# Reading a nanobody interface with a plant ribosomal protein

A histidine sits in a loop of the target, between two strands bearing hydrophobic side chains. The target is a ribosomal protein L14e domain-containing protein from Brassicaceae, and the binder is a nanobody. All structures and binding outcomes here are computed, and none comes from an experiment.

Target sequence: MGFKRYVEIGRVALVNYGEDHGKLVVIVDVVDQNRALVDAPDMERIQMNFKRLSLTDIVIDINRVPKKKALIEAMEKAGECCVM

Starting nanobody: EVQLVESGGGLVQPGGSLRLSCTTSTSLSRLNLMGWYRQAPGKQRELVASILSNGITEYADSMKGRFTISRDNARNTVFLEMNNLTTEDTAVYYCNARRSSLSRPSVDYWGQGTQVTVSS

A model of the two together, with the target as the first chain:
Amino acid sequence: MGFKRYVEIGRVALVNYGEDHGKLVVIVDVVDQNRALVDAPDMERIQMNFKRLSLTDIVIDINRVPKKKALIEAMEKAGECCVM
Amino acid sequence: EVQLVESGGGLVQPGGSLRLSCTTSTSLSRLNLMGWYRQAPGKQRELVASILSNGITEYADSMKGRFTISRDNARNTVFLEMNNLTTEDTAVYYCNARRSSLSRPSVDYWGQGTQVTVSS
Repeated sequence: MGFKRYVEIGRVALVNYGEDHGKLVVIVDVVDQNRALVDAPDMERIQMNFKRLSLTDIVIDINRVPKKKALIEAMEKAGECCVM
Repeated sequence: EVQLVESGGGLVQPGGSLRLSCTTSTSLSRLNLMGWYRQAPGKQRELVASILSNGITEYADSMKGRFTISRDNARNTVFLEMNNLTTEDTAVYYCNARRSSLSRPSVDYWGQGTQVTVSS
């Protein structure tokens, strides 16, 4: 992971506000210029404004809009090799 | 296993101030969020303030700018400065930490709580 952080499929982000604040989520799609589709093992997949997210250096290897099981498997693999 | 130890609670007169401290058994850099919640008798536990690892803070609307959360990473300690206290602030205050990982659901840790009593 390089110096730059940008919105992309597989980017891991931290939720800034609300009941999910402090949770890590993965960007699984870019909905529009203001919103991403995000998902994580302990939440339902939901659209979220980019302003509510803080990007991390971590990008996991997934296809766009993966099935939940595939996402969880990819996150588990990334968790074994990366420390957040 | 993260252990959280609160201190600084006590009895204070209305209009007074208190500073709560919460020391963690692990580096604050390993925690995504530290926060303070409170629970008054007969009420549900409610958020008071939280601070993310990146420094972003959130406060409950009812605090009206009277409370400030901060942290000292070198001492693994999070603070809650409470000013202009009223009897309605009487509650047990709990330190909370949230750790999230890529492969598992987030985990919340809670301290034992510290009593704050505002009484004349």

Numbering runs sequentially along each chain, with no antibody scheme. Each candidate is made from the running best and compared with it. Substitutions are always in the binder, in its loops CDR1, CDR2 and CDR3.

## Leu52Ile/Ser100Gly/Leu102Met

Is predicted binding stronger or weaker with Leu52Ile/Ser100Gly/Leu102Met?

Prediction: Much weaker. Originally, Leu52 in CDR2 rests on target Leu14 and Asn16. In CDR3, Ser100 hydrogen-bonds to the target's Leu24 backbone and Leu102 occupies a hydrophobic patch. The candidate has no reliable placement, and the blame cannot be divided, so the starting design stays.

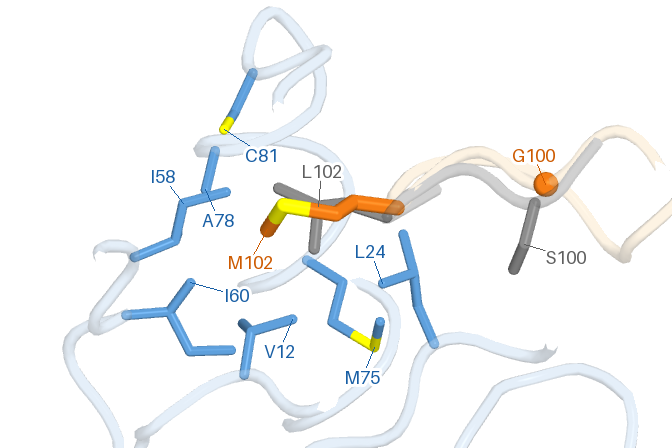
Leu102Met and Ser100Gly near target Val12, Leu24 and Ile58, with old side chains gray, new ones orange and target residues blue. These views use one predicted model apiece and draw its polar contacts as dashes; the discussion ignores those that don't recur across predictions.

## Ser106Thr

Does Ser106Thr, in CDR3, make the nanobody a weaker predicted binder?

Prediction: No, a stronger one. Like serine, threonine lies against target Lys23 and hydrogen-bonds to target Asp42 through both backbone and side chain. No new contact explains the gain, though the branched side chain may steady the loop. This candidate becomes the running best.

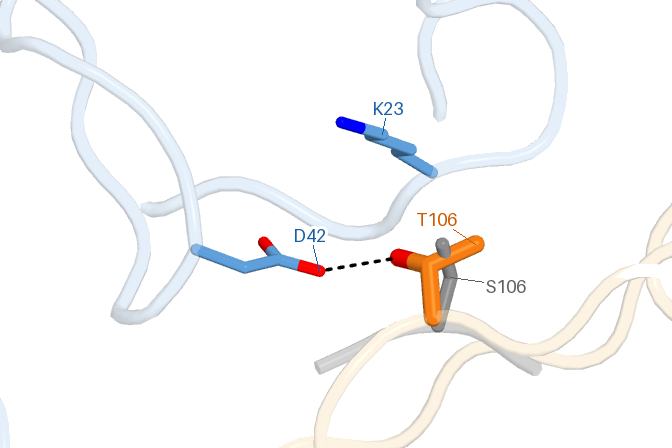
Ser106Thr beside target Lys23 and Asp42.

## Ser100Gly

Would Ser100Gly alone be expected to raise or lower binding?

Prediction: Lower it sharply. Serine touches target Lys23 and hydrogen-bonds to the Leu24 backbone, whereas glycine only grazes Leu24. The hydroxyl probably fastens CDR3 to this strand, and glycine may also loosen the loop. This substitution could by itself account for the first candidate's loss.

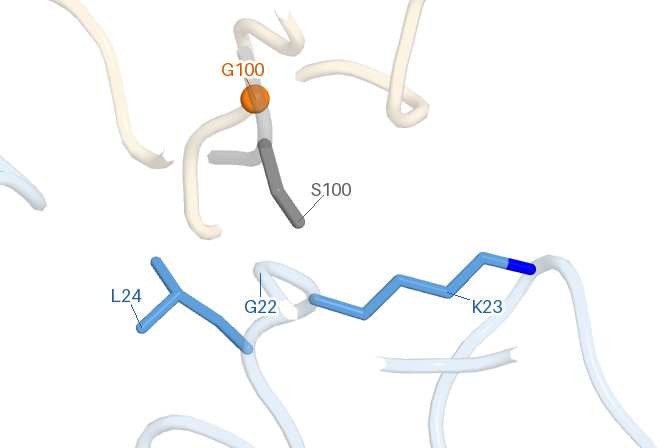
Ser100Gly with target Gly22, Lys23 and Leu24.

## Asn32Leu

Would Asn32Leu, in CDR1, help or hurt the interaction?

Prediction: Hurt. Asparagine sits against target Leu14 and Gly22. Leucine keeps Leu14 but trades Gly22 for Leu24. Pairing leucines looks attractive, yet a polar group near the Gly22 backbone seems to be worth more.

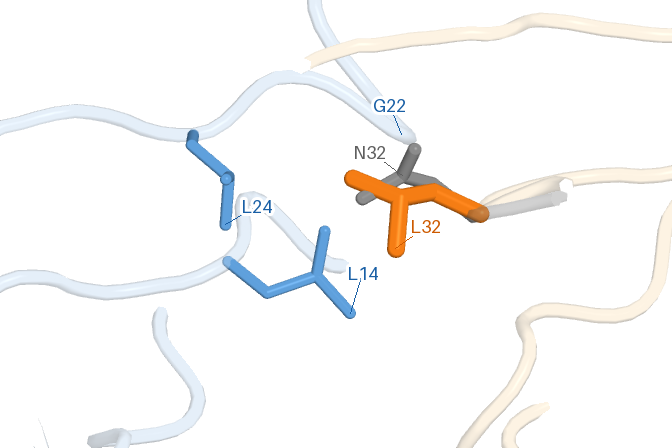
Asn32Leu among target Leu14, Gly22 and Leu24.

## Leu33Met

What does Leu33Met, in CDR1, do to the interaction?

Prediction: Nothing notable. Leucine covers target His21 and Gly22. Methionine keeps only His21, which binder Leu52 now also touches. One hydrophobic side chain apparently serves about as well as the other, and Leu33 stays.

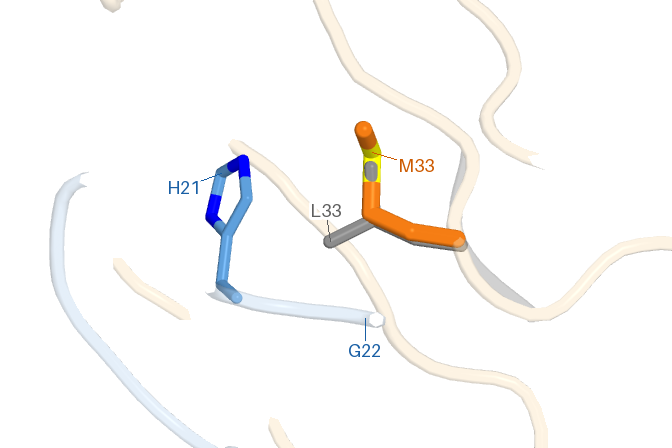
Leu33Met next to target His21 and Gly22.

## Ile56Asn

Is complex formation favoured or disfavoured by Ile56Asn, in CDR2?

Prediction: Strongly disfavoured. Isoleucine leans on target Asn16 and Tyr17, while asparagine hydrogen-bonds to target Asn16 and Ser54. New hydrogen bonds must repay the cost of shedding water, and these probably cannot make up for the lost nonpolar cover.

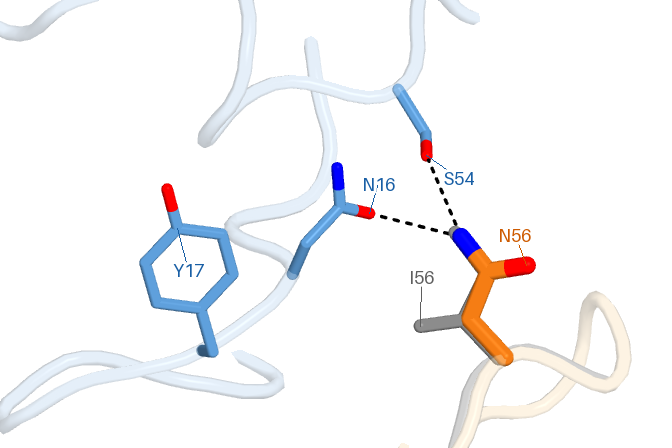
Ile56Asn with target Asn16, Tyr17 and Ser54.

## Thr106Ile

Which word fits predicted binding with Thr106Ile, stronger or weaker?

Prediction: Weaker. Isoleucine keeps the contact with target Lys23 and the backbone hydrogen bond to target Asp42, but has no hydroxyl to offer that carboxylate. Both side chains are branched, so branching alone appears insufficient at this CDR3 position. Thr106 stays.

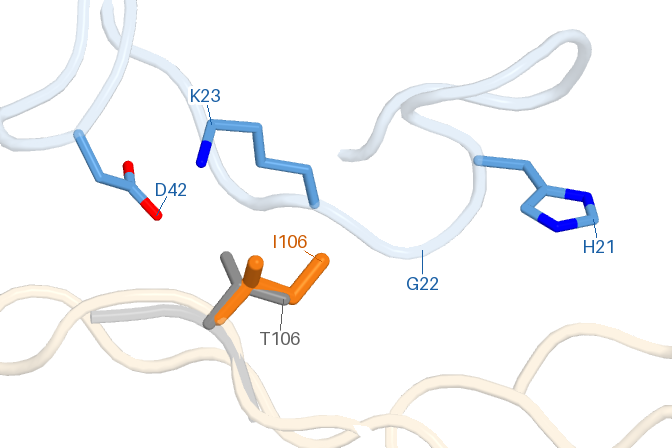
Thr106Ile near target Lys23 and Asp42.

## Leu102Glu

Does Leu102Glu weaken predicted binding?

Prediction: Yes, greatly. This CDR3 leucine nestles among target Val12, Ile58, Met75, Ala78 and Gly79. With glutamate, the nanobody finds no dependable position on the target, plausibly because a charge is costly to bury in such nonpolar surroundings.

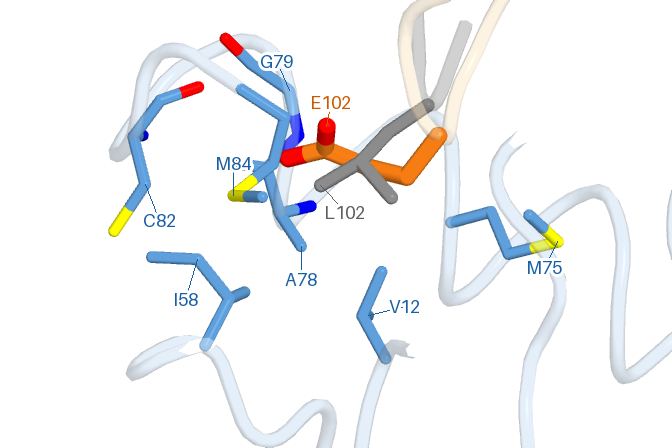
Leu102Glu with target Val12, Ile58, Met75 and Ala78.

## Ser101Gly

Relative to the running best, should Ser101Gly raise or lower binding?

Prediction: Neither, most likely. Serine and glycine both merely brush target Leu24. Unlike its CDR3 neighbour Ser100, this serine has no hydrogen bond with the target to lose. The running best is unchanged.

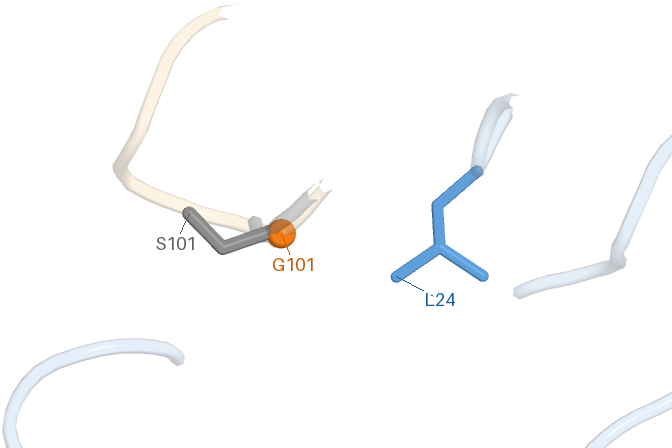
Ser101Gly near target Leu24.

## Ser50Phe

Does Ser50Phe, in CDR2, help or hurt?

Prediction: It hurts badly. Serine hydrogen-bonds to target His21, and with phenylalanine no convincing complex emerges. The ring removes the hydroxyl and probably crowds the space the histidine needs.

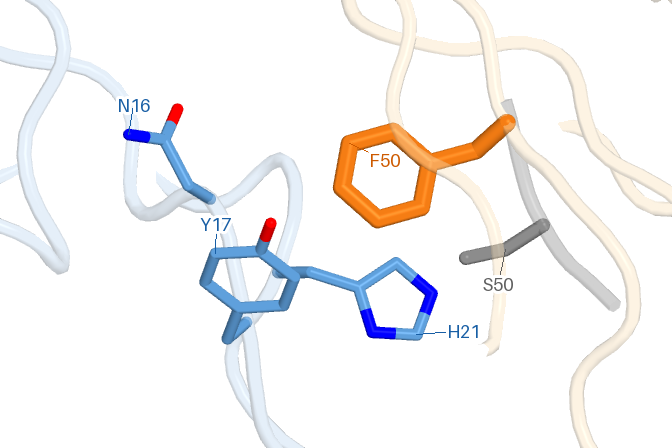
Ser50Phe with target Asn16, Tyr17 and His21.

## Leu31Phe

What happens to the interaction with Leu31Phe, in CDR1?

Prediction: It holds about level. Neither side chain makes lasting contact with the target, so the larger ring seems to have nothing to grip. Leu31 stays.

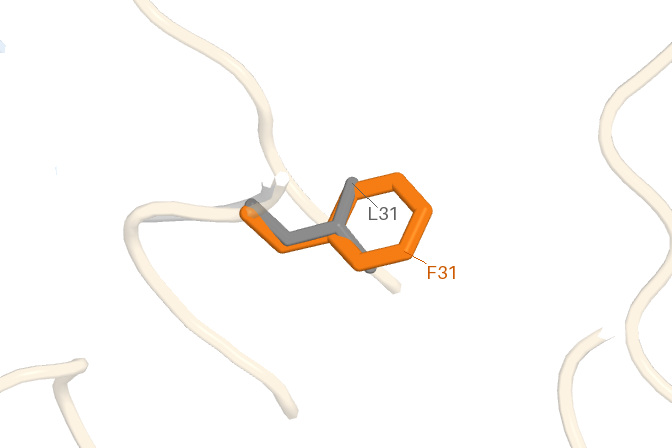
Leu31Phe, with no target residue close enough to draw.

## Leu102Trp

Does Leu102Trp favour or disfavour complex formation?

Prediction: It strongly disfavours it. Tryptophan keeps most of leucine's partners and reaches target Ile60, but loses target Met75, while binder Asn32 slips off target Leu14. The patch seems to select for size as well as hydrophobicity, with the bulky ring perhaps displacing the nanobody.

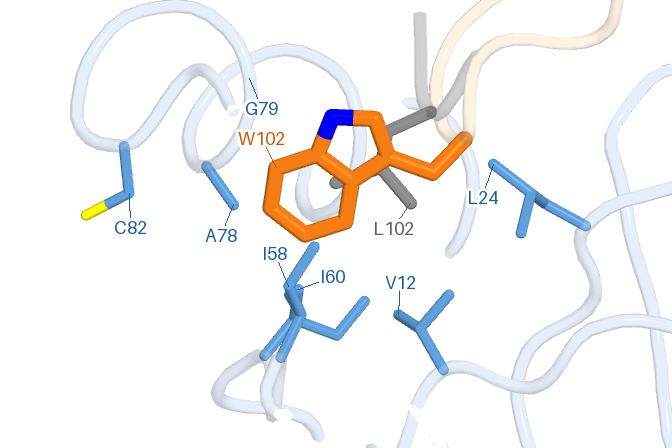
Leu102Trp among target Val12, Ile58, Ile60 and Ala78.

## Asn32Tyr/Asn54Tyr/Pro105Asn

Stronger or weaker: how is Asn32Tyr/Asn54Tyr/Pro105Asn predicted to bind?

Prediction: Far weaker. In the running best, Asn32 in CDR1 meets target Leu14 and Gly22, Asn54 in CDR2 hydrogen-bonds to target Ser54, and Pro105 in CDR3 skims target Asp42. The candidate's position is too uncertain to read contacts from. The tyrosines may crowd the interface, or losing proline may relax CDR3, but neither effect is isolated.

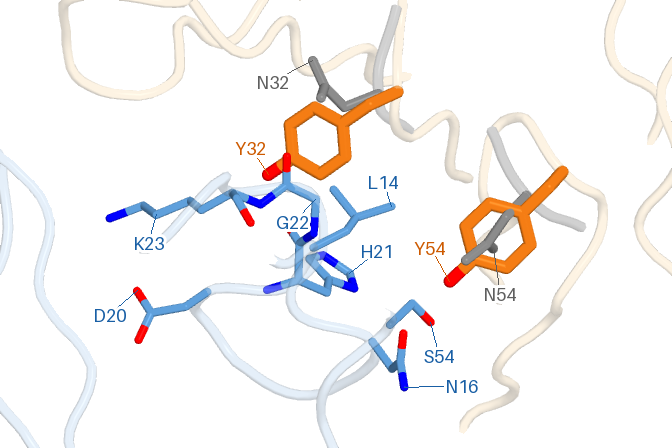
Asn54Tyr and Asn32Tyr laid onto the earlier design's pose, near target Leu14, Asn16, Gly22 and Ser54.

## Leu33Asn/Leu52Asp/Glu58Gln

Is the nanobody a weaker predicted binder with Leu33Asn/Leu52Asp/Glu58Gln?

Prediction: No, a stronger one. In CDR1, Asn33 keeps leucine's contacts with target His21 and Gly22 and adds a hydrogen bond to the His21 backbone. In CDR2, Asp52 stays on target Leu14, leaves Asn16 and hydrogen-bonds to His21. Nearby, Gln58 keeps glutamate's hydrogen bonds to His21 and the target's Gly18 backbone, and now rests against the histidine too.

The backbone of binder Ile56 also bonds to His21, although binder Asn54 lets go of target Ser54. A richer polar network around the histidine is the likely benefit, but no single substitution can claim it. All three are carried forward.

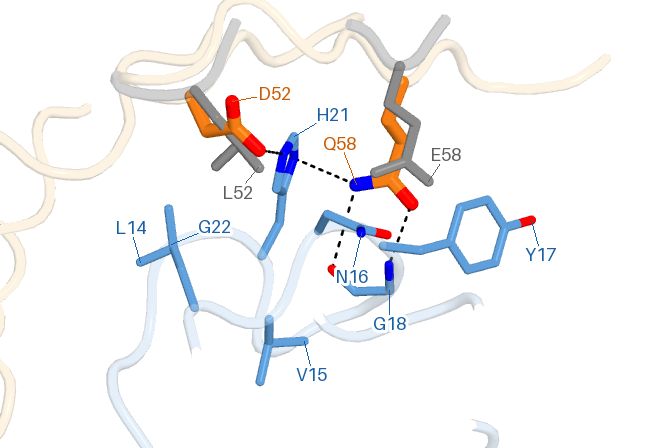
Glu58Gln and Leu52Asp around target Leu14, Tyr17, Gly18 and His21.

## Arg30Ser

Would you expect Arg30Ser, in CDR1, to raise or lower binding?

Prediction: Lower it, and by a lot. Neither residue touches the target consistently, so direct contacts do not explain this. Binder Asn33 does lose its hydrogen bond to the target's His21 backbone, hinting that arginine supports the shape of CDR1. Arg30 stays.

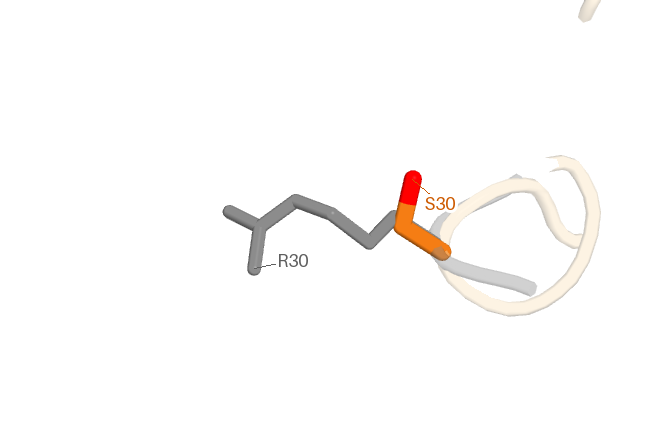
Arg30Ser, with no target residue within drawing range.

## Asn32Thr

Will Asn32Thr help or hurt the interaction?

Prediction: Help. Threonine keeps asparagine's contacts with target Leu14 and Gly22 and adds a hydrogen bond to the Gly22 backbone. Its methyl group can suit the leucine while its hydroxyl suits the backbone, a pairing that Asn32Leu could not offer. This candidate becomes the running best.

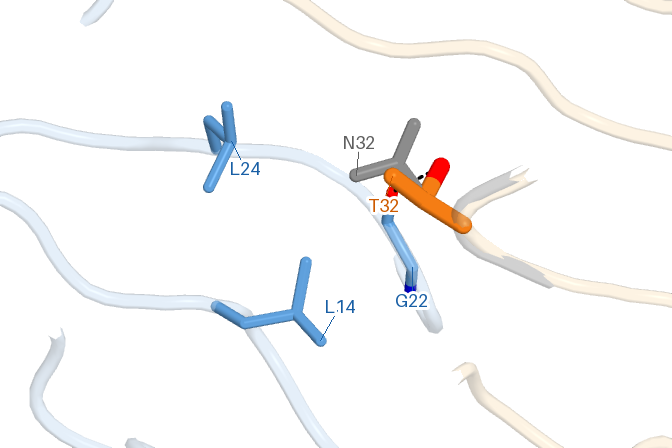
Asn32Thr with target Leu14, Gly22 and Leu24.

## Asn33Gly/Gln58Asn/Thr106Ser

What does Asn33Gly/Gln58Asn/Thr106Ser do to the interaction?

Prediction: It loosens it greatly. Gly33 gives up asparagine's hydrogen bonds to target His21. The shorter Asn58 no longer reaches His21 or Gly18 and bonds to the target's Asn16 backbone instead. Ser106 bonds to target Asp42 but lacks threonine's hydrogen bond to Lys23. Binder Ser50 and Asp52 also lose their bonds to His21, so the network's collapse is the probable cause, though each substitution's share is unknown.

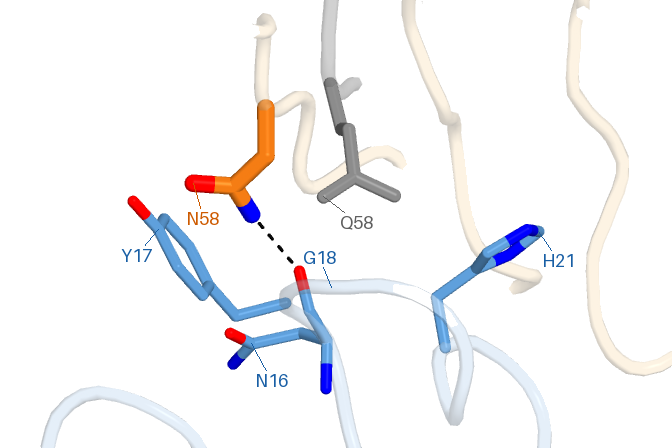
Gln58Asn with target Asn16, Tyr17, Gly18 and His21.

## Ile51Thr/Asp52Asn/Ser53Tyr

Is the complex favoured or disfavoured by Ile51Thr/Asp52Asn/Ser53Tyr, all in CDR2?

Prediction: Heavily disfavoured. Thr51 loses isoleucine's faint contact with target His21, and Tyr53 presses on target Leu14, which serine hardly reaches. Asn52 abandons His21 for hydrogen bonds to target Asn16 and the Val15 and Gly22 backbones. Binder Thr32 and Asn33 lose contacts too. The new bonds seem a poor trade for the hold on His21, although the three substitutions cannot be judged separately.

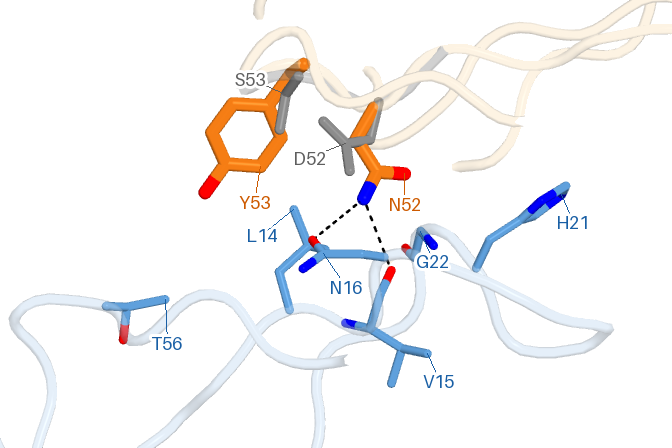
Asp52Asn and Ser53Tyr near target Leu14, Val15, Asn16, His21 and Gly22.

## The resulting design

The best design overall carries Asn32Thr/Leu33Asn/Leu52Asp/Glu58Gln/Ser106Thr. It is predicted to bind far better than the starting nanobody, with a confidently modelled interface.

Final sequence: EVQLVESGGGLVQPGGSLRLSCTTSTSLSRLTNMGWYRQAPGKQRELVASIDSNGITQYADSMKGRFTISRDNARNTVFLEMNNLTTEDTAVYYCNARRSSLSRPTVDYWGQGTQVTVSS

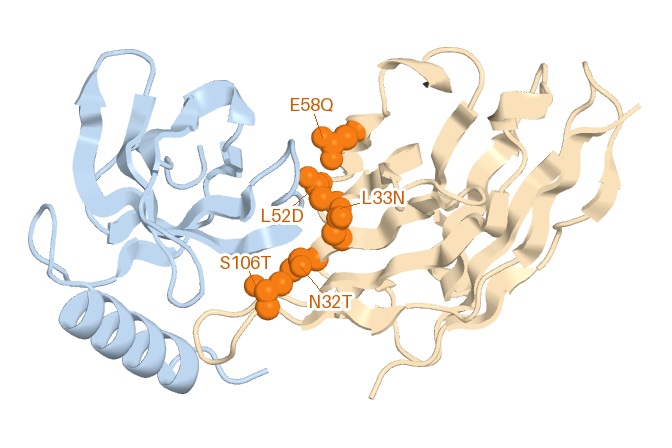
The whole final complex, with the target pale blue, the binder pale orange and side chains that differ from the start as orange spheres.

## What this target wants

The predictions favour a polar enclosure for target His21, formed by binder Asn33, Ser50, Asp52 and Gln58, with Arg98 bonding to the loop's backbone. Around it they favour small hydroxyl-bearing side chains: Thr32 at target Gly22, Ser100 at target Leu24, and Thr106 beside target Lys23 and Asp42. Nonpolar residues suit two places, with Ile56 over target Asn16 and Leu102 in the patch around target Val12, Ile58 and Ala78.

On the binder, they argue against charge or great bulk at 102, a ring at 50, glycine at 100, asparagine at 56, and purely hydrophobic side chains at 32 or 106. Positions 31 and 101 tolerate the substitutions tried, but Arg30 is worth keeping even though it makes no steady contact with the target.